User: The target is Activator of HSP90 ATPase from Alphaproteobacteria, possibly a single domain of it.

Target sequence: MTARSVQHGTIRLERRYKAAPARVFAAWAEPKARAQWDVPGRWVIAEQSFDFREGGRELKRFGPSDDPRFVADTLYLDIVPDRRIVFSYSMTSRGEPVSVSLTTVALSADGKGTRLLLVEQVAFLDGKDNAASREEGLTSMLDKIGESVTA

Starting nanobody, numbered sequentially along the chain: QVQLVESGGGLVQPGGSLRLSCAASGFTLSEYAMTWVRQAPGKGPEWIAVIFKSGKTYRTDSTKGRFTISRDNAKNTLYLQMTSLKPEDTALYYCAKNDAGFFPNEVDYRGPGTQVTVSS

Predicted starting complex, target first:
């Protein structure tokens, strides 16, 4: 008797970083840089395949260190160096679907720094997650990018 | 151990109000993101509102601002204030403790729920 549901959301986040666009872009493009921000808060990446190119796929198992149960399965769709990254991804928890997203990241010059605009359109499945919680996690990761590029 | 017990549901006429309560035990409610979810007959679960550790709240647009989540930390209790109730609000309402309150978010534990029935 368990019915299924879908709730849609759109998340828009803006950040201004002191680092130039190329350095901010490198946070996505370089594996060592990615490790510094690519989970919210104090979560860990337990496994990651990394293929950052148009048509590339990335699988990331992550979560709390004692229970890294989430898997993000990402397809990179459009990459313009230093300017734009577009990707889709699905999220599962212990193999059960949580959400499916289309995400855009746009970088532009802001004086000597960078303006980043992230827009994520998401379908949340069966009440397992919501846009407010997704925004909190994305905010955490974008703030960690800022810290990593200003060191 | 962790328990969540909802109350305050019942039969109410359209336009009426209800305050749902969710008493928490076995953990400190204010240390987690807490949500309300409803499930109407024949439909899937629908997230309604969240309150984060900070006290910041968000709610689904589908209820058009009629429902407000809050908490009383001294009583370790979560609330959902419902106003201007409509027949489409008829559902089982349950509270949930979220795992970490971050992206992705997942329900860690839920209560058995309290039934809200809106009919003339």
């Amino acid at each position: 008797m368990t019915a299924r549901s879908v709730q849609h959301g759109t998340i828009r986040l803006e950040r201004r970083y002191k680092a130039a666009p190329a350095r901010v872009f490198a946070a996505w493009a370089e594996p060592k840089a990615r490790a510094q921000w690519d989970v919210p808060g104090r979560w860990v990446i337990a496994e990651q395949s990394f293929d950052f190119r148009e048509g590339g796929r990335e699988l990331k198992r992550f979560g709390p260190s004692d229970d890294p149960r989430f898997v993000a399965d990402t397809l990179y769709l459009d990459i313009v160096p230093d300017r734009r990254i577009v990707f889709s991804y699905s999220m599962t928890s212990r193999g059960e679907p949580v959400s499916v997203s289309l995400t855009t990241v746009a970088l532009s010059a802001d004086g000597k720094g960078t303006r980043l605009l992230l827009v994520e359109q998401v379908a949340f499945l069966d009440g397992k997650d919501n846009a407010a919680s997704r925004e909190e996690g994305l905010t955490s990761m974008l703030d960690k990018i800022g810290e990593s590029v200003t060191a | 151990q962790v328990q969540l017990v909802e109350s305050g549901g019942g039969l109410v006429q359209p336009g009426g109000s209800l305050r749902l309560s969710c008493a928490a035990s076995g953990f400190t409610l204010s240390e987690y993101a807490m949500t309300w979810v409803r499930q109407a007959p024949g439909k899937g679960p629908e997230w309604i509102a969240v309150i984060f550790k900070s006290g910041k709240t968000y709610r689904t647009d589908s209820t058009k601002g009629r429902f407000t989540i809050s908490r009383d930390n001294a009583k370790n209790t979560l609330y959902l204030q419902m106003t201007s109730l409509k027949p489409e609000d008829t559902a089982l309402y349950y509270c949930a403790k979220n795992d970490a309150g971050f992206f992705p978010n997942e329900v860690d534990y839920r209560g058995p729920g309290t039934q809200v029935t809106v009919s003339s």

Expert: Every structure and binding outcome here is a computed prediction, not a measurement.

User: What's the verdict on Phe52Tyr, in the nanobody's CDR2?

Expert: The starting design has no reliable placement on the target, so its contacts are unknown. The verdict is unfavourable, with weaker predicted binding. Tyrosine adds only a hydroxyl, but this variant's placement is also uncertain, leaving the loss unexplained.

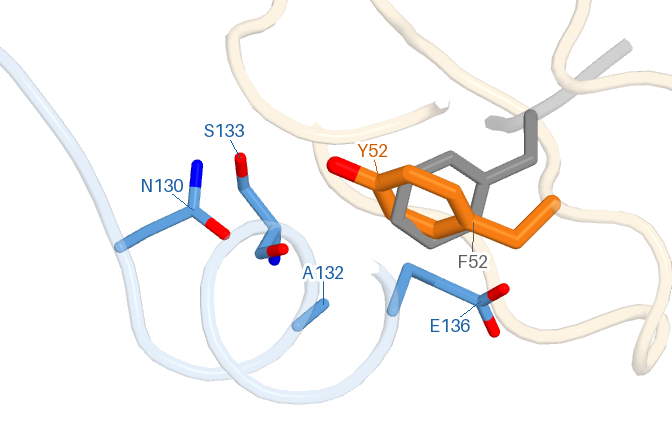
Phe52Tyr, with the old side chain in gray, the new in orange, and target Asn130, Ala132, Ser133 and Glu136 in blue. The close-ups each come from a single predicted structure, whose polar contacts are dashed; some don't hold up in repeat predictions, and the text doesn't count them.

User: Is Val107Thr, in CDR3, likely to strengthen binding?

Expert: No, it is predicted to weaken it. Threonine has valine's shape with more polarity, but no dependable contacts show why that matters.

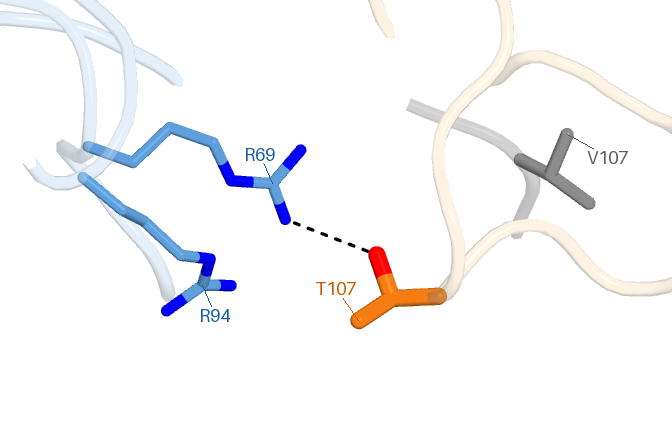
Val107Thr near target Arg69 and Arg94, with the old binder overlaid on the new pose.

User: Does Thr35Met in CDR1, with Glu106Asp in CDR3, improve binding?

Expert: No, modelled binding is worse. One side chain grows and the other shortens while keeping its charge, and their effects can't be separated.

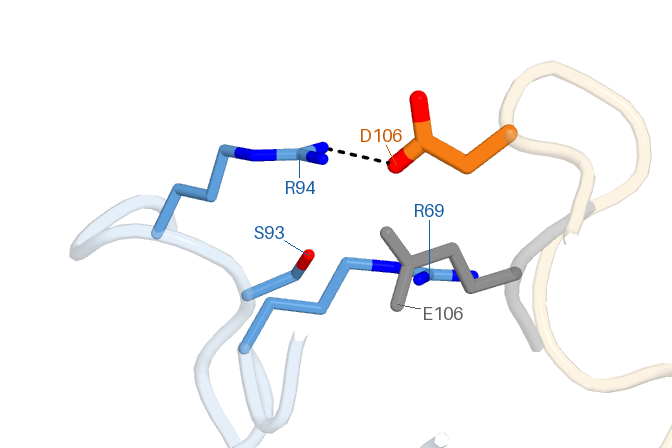
Glu106Asp near target Arg69, Ser93 and Arg94, with the old binder overlaid on the new pose.

User: Could Phe52Leu, with Phe102Asn in CDR3, boost affinity?

Expert: No, the pair is expected to reduce it. Two aromatic rings go at once, though what either touches is unresolved.

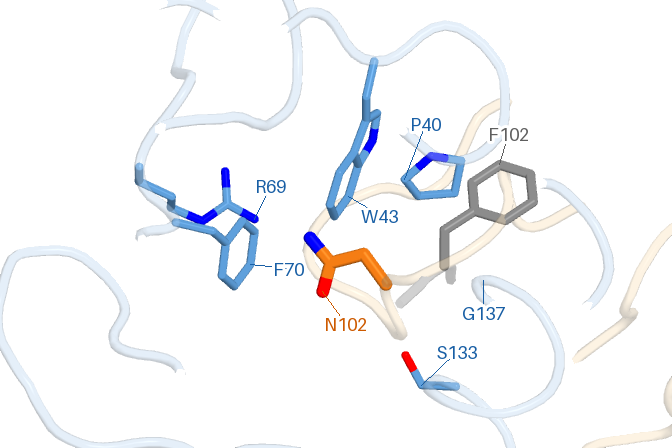
Phe102Asn with target Pro40, Trp43, Arg69 and Phe70.

User: True or false: with Phe103His in CDR3, the nanobody no longer binds as well as the starting design.

Expert: True, it is predicted to bind less well. The position may prefer a larger, more hydrophobic ring, though there is no trustworthy pose to confirm it.

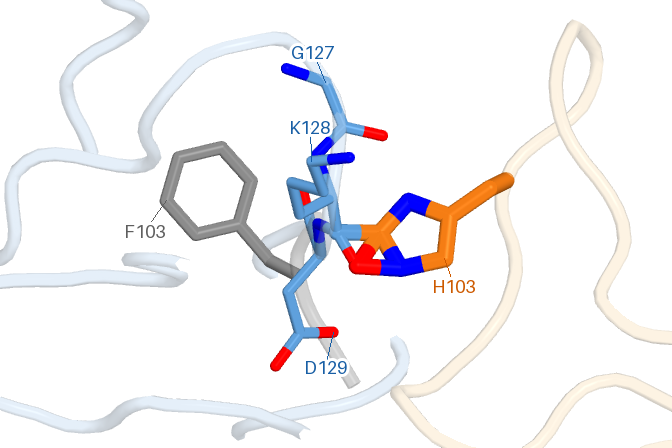
Phe103His near target Gly127, Lys128 and Asp129, with the old binder overlaid on the new pose.

User: Is complex formation favoured or disfavoured by Phe52Tyr with Lys56Ala, both in CDR2?

Expert: Neither; the prediction is about the same. Since Phe52Tyr alone is worse, trimming Lys56 may offset its cost. The starting design stays.

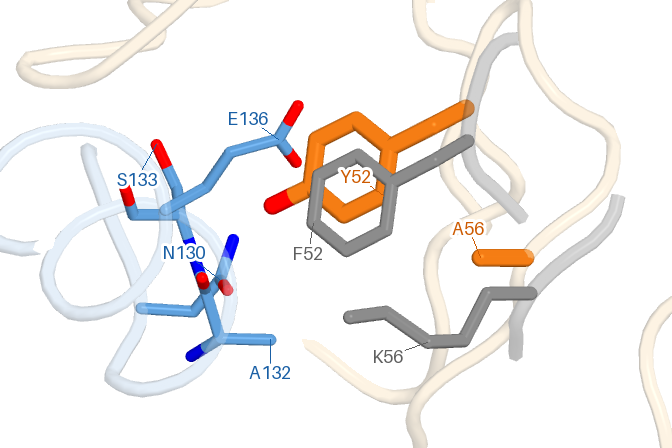
Phe52Tyr and Lys56Ala with target Asn130, Ala132, Ser133 and Glu136.

User: What's the verdict on Phe52Tyr with Asn105Gln in CDR3?

Expert: Unfavourable, with weaker computed binding. Lengthening the amide side chain fails to rescue Phe52Tyr, and the binding mode remains unclear.

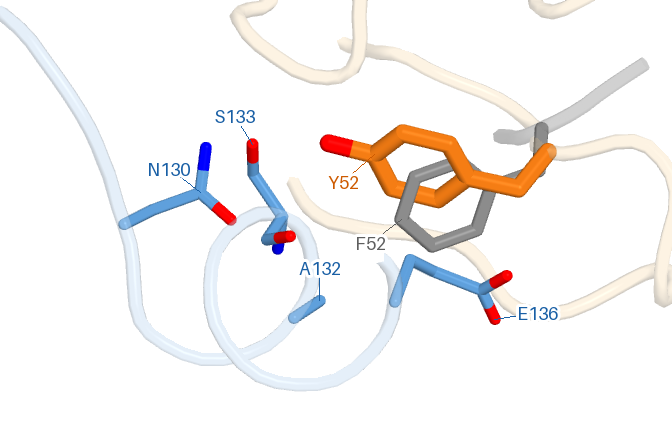
Phe52Tyr beside target Asn130, Ala132, Ser133 and Glu136.

User: Are Phe103Tyr and Pro104Ser, neighbours in CDR3, likely to strengthen binding?

Expert: Yes, predicted binding improves, and a well-defined pose appears. Tyr103 nestles against target Pro40, Trp43, Phe62, Phe70, Met91 and Arg134, a largely hydrophobic patch suited to an aromatic ring. Ser104 touches target Phe70, and its backbone hydrogen-bonds to target Asp129. Replacing proline frees the backbone, which may help the loop settle, but neither substitution can take sole credit. Both carry forward.

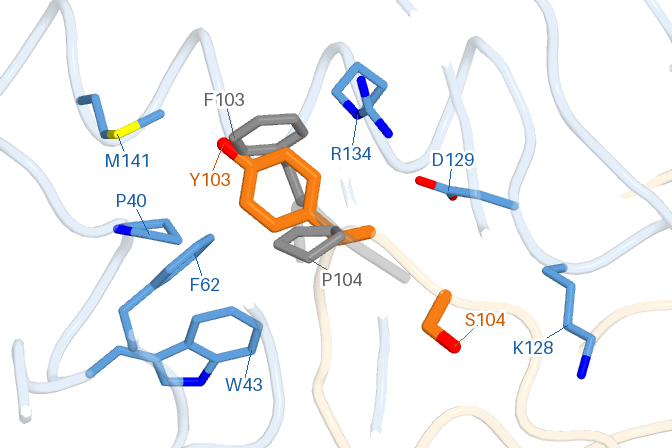
Phe103Tyr and Pro104Ser with target Pro40, Trp43, Phe62, Asp129 and Arg134.

User: In this design, Phe52 rests on target Ala132, Ser133 and Glu136. Does Phe52Tyr with Ser104Lys improve binding?

Expert: No, predicted binding is far worse, and the pose becomes uncertain. The added hydroxyl may fit poorly against the target helix, or lysine may be too long for serine's place.

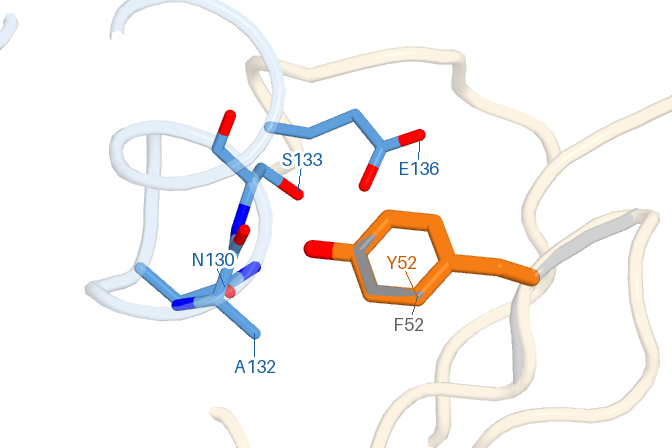
Phe52Tyr overlaid on the earlier pose, with target Asn130, Ala132, Ser133 and Glu136.

User: Asn105 lies against target Lys128 and Asp129, and hydrogen-bonds to the target's Asn130 and its backbone at Gly127 and Lys128. Could Ser104Lys with Asn105Gln boost affinity?

Expert: No, expected affinity falls sharply, and no reliable pose survives. Two longer side chains may crowd a stretch of loop that runs close to the target.

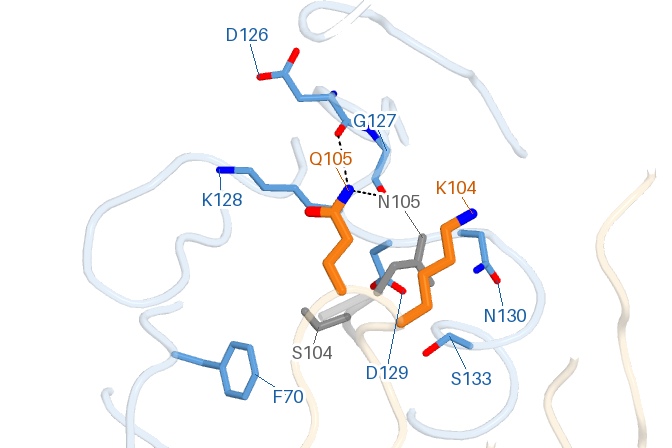
Ser104Lys and Asn105Gln with target Phe70, Gly127, Lys128, Asp129 and Asn130.

User: Phe52Leu and Tyr103Arg remove the rings on the helix and the hydrophobic patch. True or false: this variant no longer binds as well as the best design so far.

Expert: True, modelled binding is much weaker, with no settled placement. A charge in that patch is plausibly costly, though losing Phe52 may contribute.

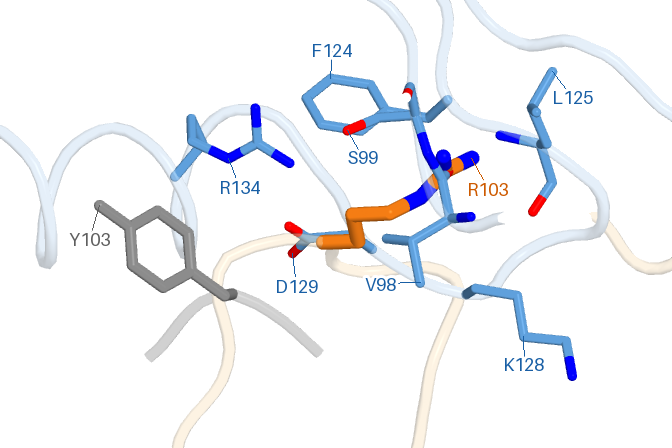
Tyr103Arg overlaid on the earlier pose, with target Val98, Phe124, Asp129 and Arg134.

User: Is complex formation favoured or disfavoured by Phe52Tyr with Ser104Pro, which restores proline where the backbone bonds to target Asp129?

Expert: Strongly disfavoured in the prediction, and the defined pose is lost despite Tyr103. Proline stiffens the loop and has no backbone hydrogen to donate, which could matter, but Phe52Tyr is a suspect too.

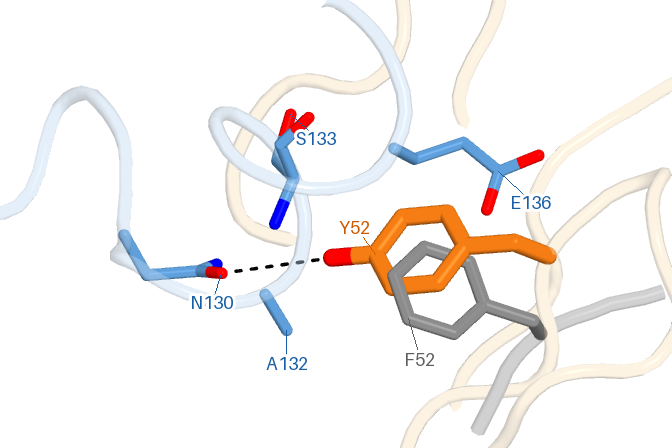
Phe52Tyr alongside target Asn130, Ala132, Ser133 and Glu136.

User: What's the verdict on Asn105Glu alone, at the contact with the target's Gly127 to Asn130 loop?

Expert: Unfavourable: predicted binding weakens, and the new contacts are uncertain. Glutamate may be too long here, and target Asp129 could repel it.

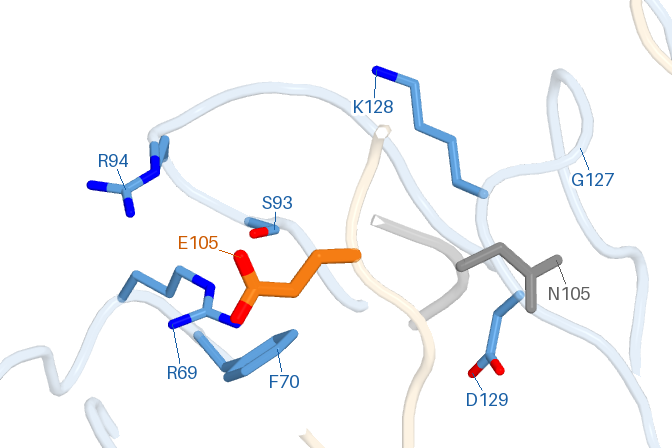
Asn105Glu overlaid on the earlier pose, with target Arg69, Phe70, Lys128 and Asp129.

User: Thr35 only grazes target Asn130, while Phe102 covers target Pro40, Gly41, Trp43, Glu136, Gly137 and Ser140. Is Thr35Leu with Phe102Leu likely to strengthen binding?

Expert: No, it is predicted to weaken it greatly, leaving no clear pose. Leucine may not replace the ring's broad, flat surface, and extra bulk at position 35 could also hurt.

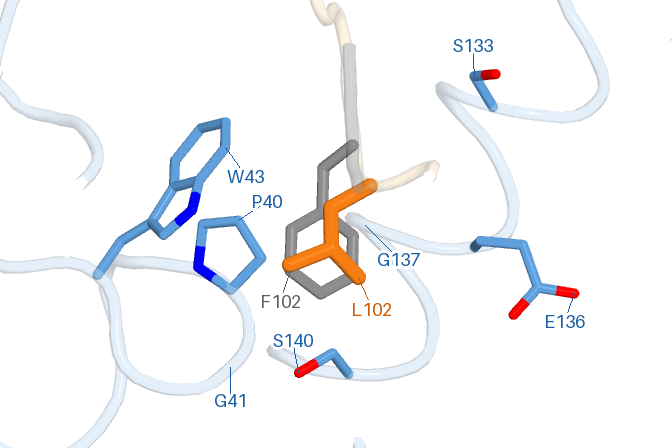
Phe102Leu with target Pro40, Gly41, Trp43, Glu136 and Ser140.

User: Does Asn105Gly, which removes the side chain bonding to target Gly127 and Asn130, improve binding?

Expert: Yes, predicted binding is far better. Gly105 keeps just the backbone hydrogen bond with target Lys128, and Ser104 loses touch with target Phe70, so the contacts don't explain the gain. Glycine's small size and flexibility may relieve strain, consistent with the poorer showing of longer residues here. The substitution carries forward.

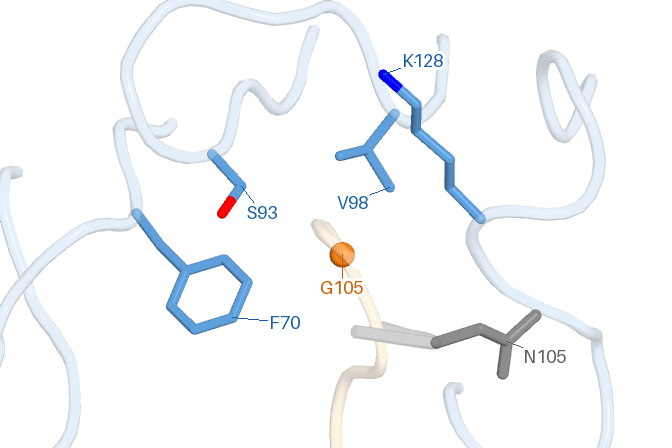
Asn105Gly near target Phe70, Ser93, Val98 and Lys128, with the old binder overlaid on the new pose.

User: Tyr103 now touches target Trp43, Phe70, Met91 and Arg134, while Asp108 in CDR3 has no consistent partner. Could Tyr103Trp with Asp108Trp boost affinity?

Expert: No, computed affinity drops. Trp103 sits on target Pro40, Gly41, Trp43, Glu136 and Gly137, while the nanobody's Phe102 loses the first two. Trp108 lies against target Arg69 and Arg94, and Ser104 regains target Phe70. The nanobody's Lys56 and Asp99 also form salt bridges with target Glu136 and Arg69, respectively. These contacts don't account for the loss; the bulky rings may strain the loop.

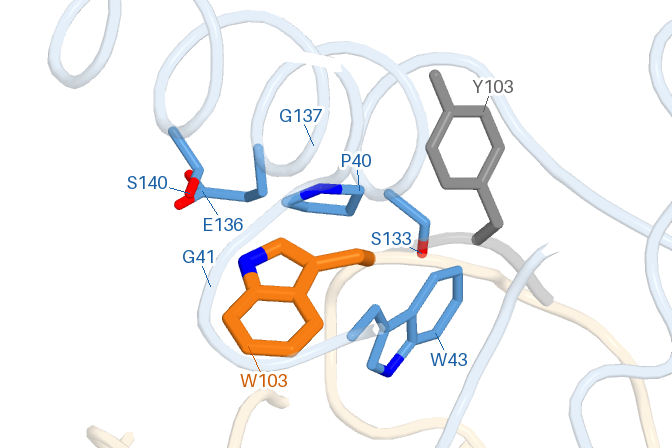
Tyr103Trp with target Pro40, Gly41, Trp43, Glu136 and Gly137.

User: In the best design so far, Lys56 has no lasting contact, and Gly101 in CDR3 just brushes target Glu136. True or false: with Lys56Arg and Gly101Asp, the nanobody no longer binds as well.

Expert: False; it is predicted to bind better. Arg56 forms a salt bridge with target Glu136, which Asp101 only skims. The pose shifts, so the nanobody's Trp47 meets target Ala132, and its Tyr58 touches target Ala131 and hydrogen-bonds to target Glu135. In exchange, its Pro45 loses a backbone bond to target Gly127, and Phe52 leaves target Ala132 and Ser133. Arginine's reach may help anchor this arrangement, but the substitutions aren't tested separately. Both are kept.

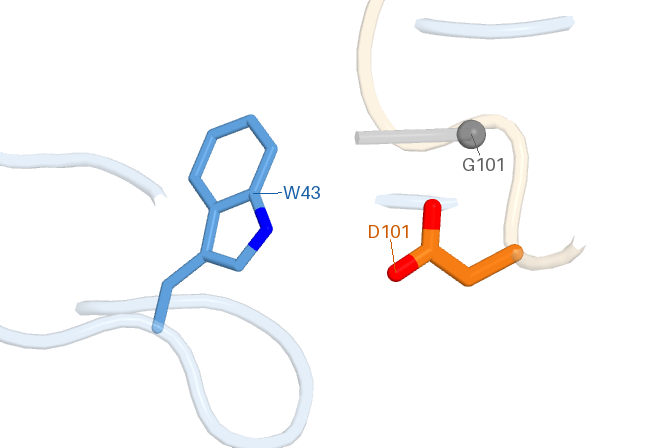
Gly101Asp with target Trp43.

User: Which design is best overall?

Expert: That variant, carrying Lys56Arg, Gly101Asp, Phe103Tyr, Pro104Ser and Asn105Gly. It has a confidently modelled interface and far better predicted binding than the start.

Its sequence: QVQLVESGGGLVQPGGSLRLSCAASGFTLSEYAMTWVRQAPGKGPEWIAVIFKSGRTYRTDSTKGRFTISRDNAKNTLYLQMTSLKPEDTALYYCAKNDADFYSGEVDYRGPGTQVTVSS

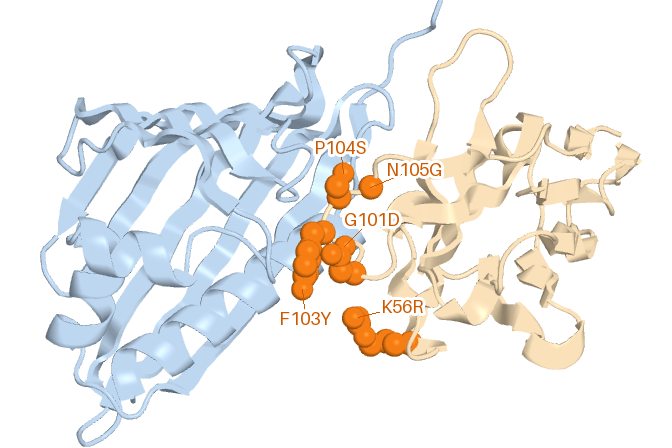
The whole final complex, with the target pale blue, the nanobody pale orange, and side chains that differ from the start as orange spheres.

User: What does this target want from a binder?

Expert: The predictions favour a CDR3 with two aromatic rings followed by small residues. In the final pose, Phe102 rests on target Ala132 and Ser133, while Tyr103 covers target Pro40, Gly41, Trp43, Glu136, Gly137 and Ser140. Ser104 meets target Phe70, and Gly105 hydrogen-bonds through its backbone to target Asp129 and Ser133. That glycine is the only gain traced to a single substitution. Next to it, acidic Glu106 pairs with target Arg69 and hydrogen-bonds to target Ser93.

CDR2 holds the target helix with rings and a positive charge: Phe52 and Arg56 at target Glu136, and Tyr58 at target Ala131, Ala132 and Glu135. Framework residues Gly44 to Trp47 add backbone hydrogen bonds to target Arg4, Ser5 and Gln7.

The predictions disfavour Phe52Tyr, Phe103His, Asn105Glu and Val107Thr individually. Larger residues at 35, non-aromatic ones at 52 or 102, arginine or tryptophan at 103, and lysine or proline at 104 also look best avoided, though that evidence comes only from paired substitutions.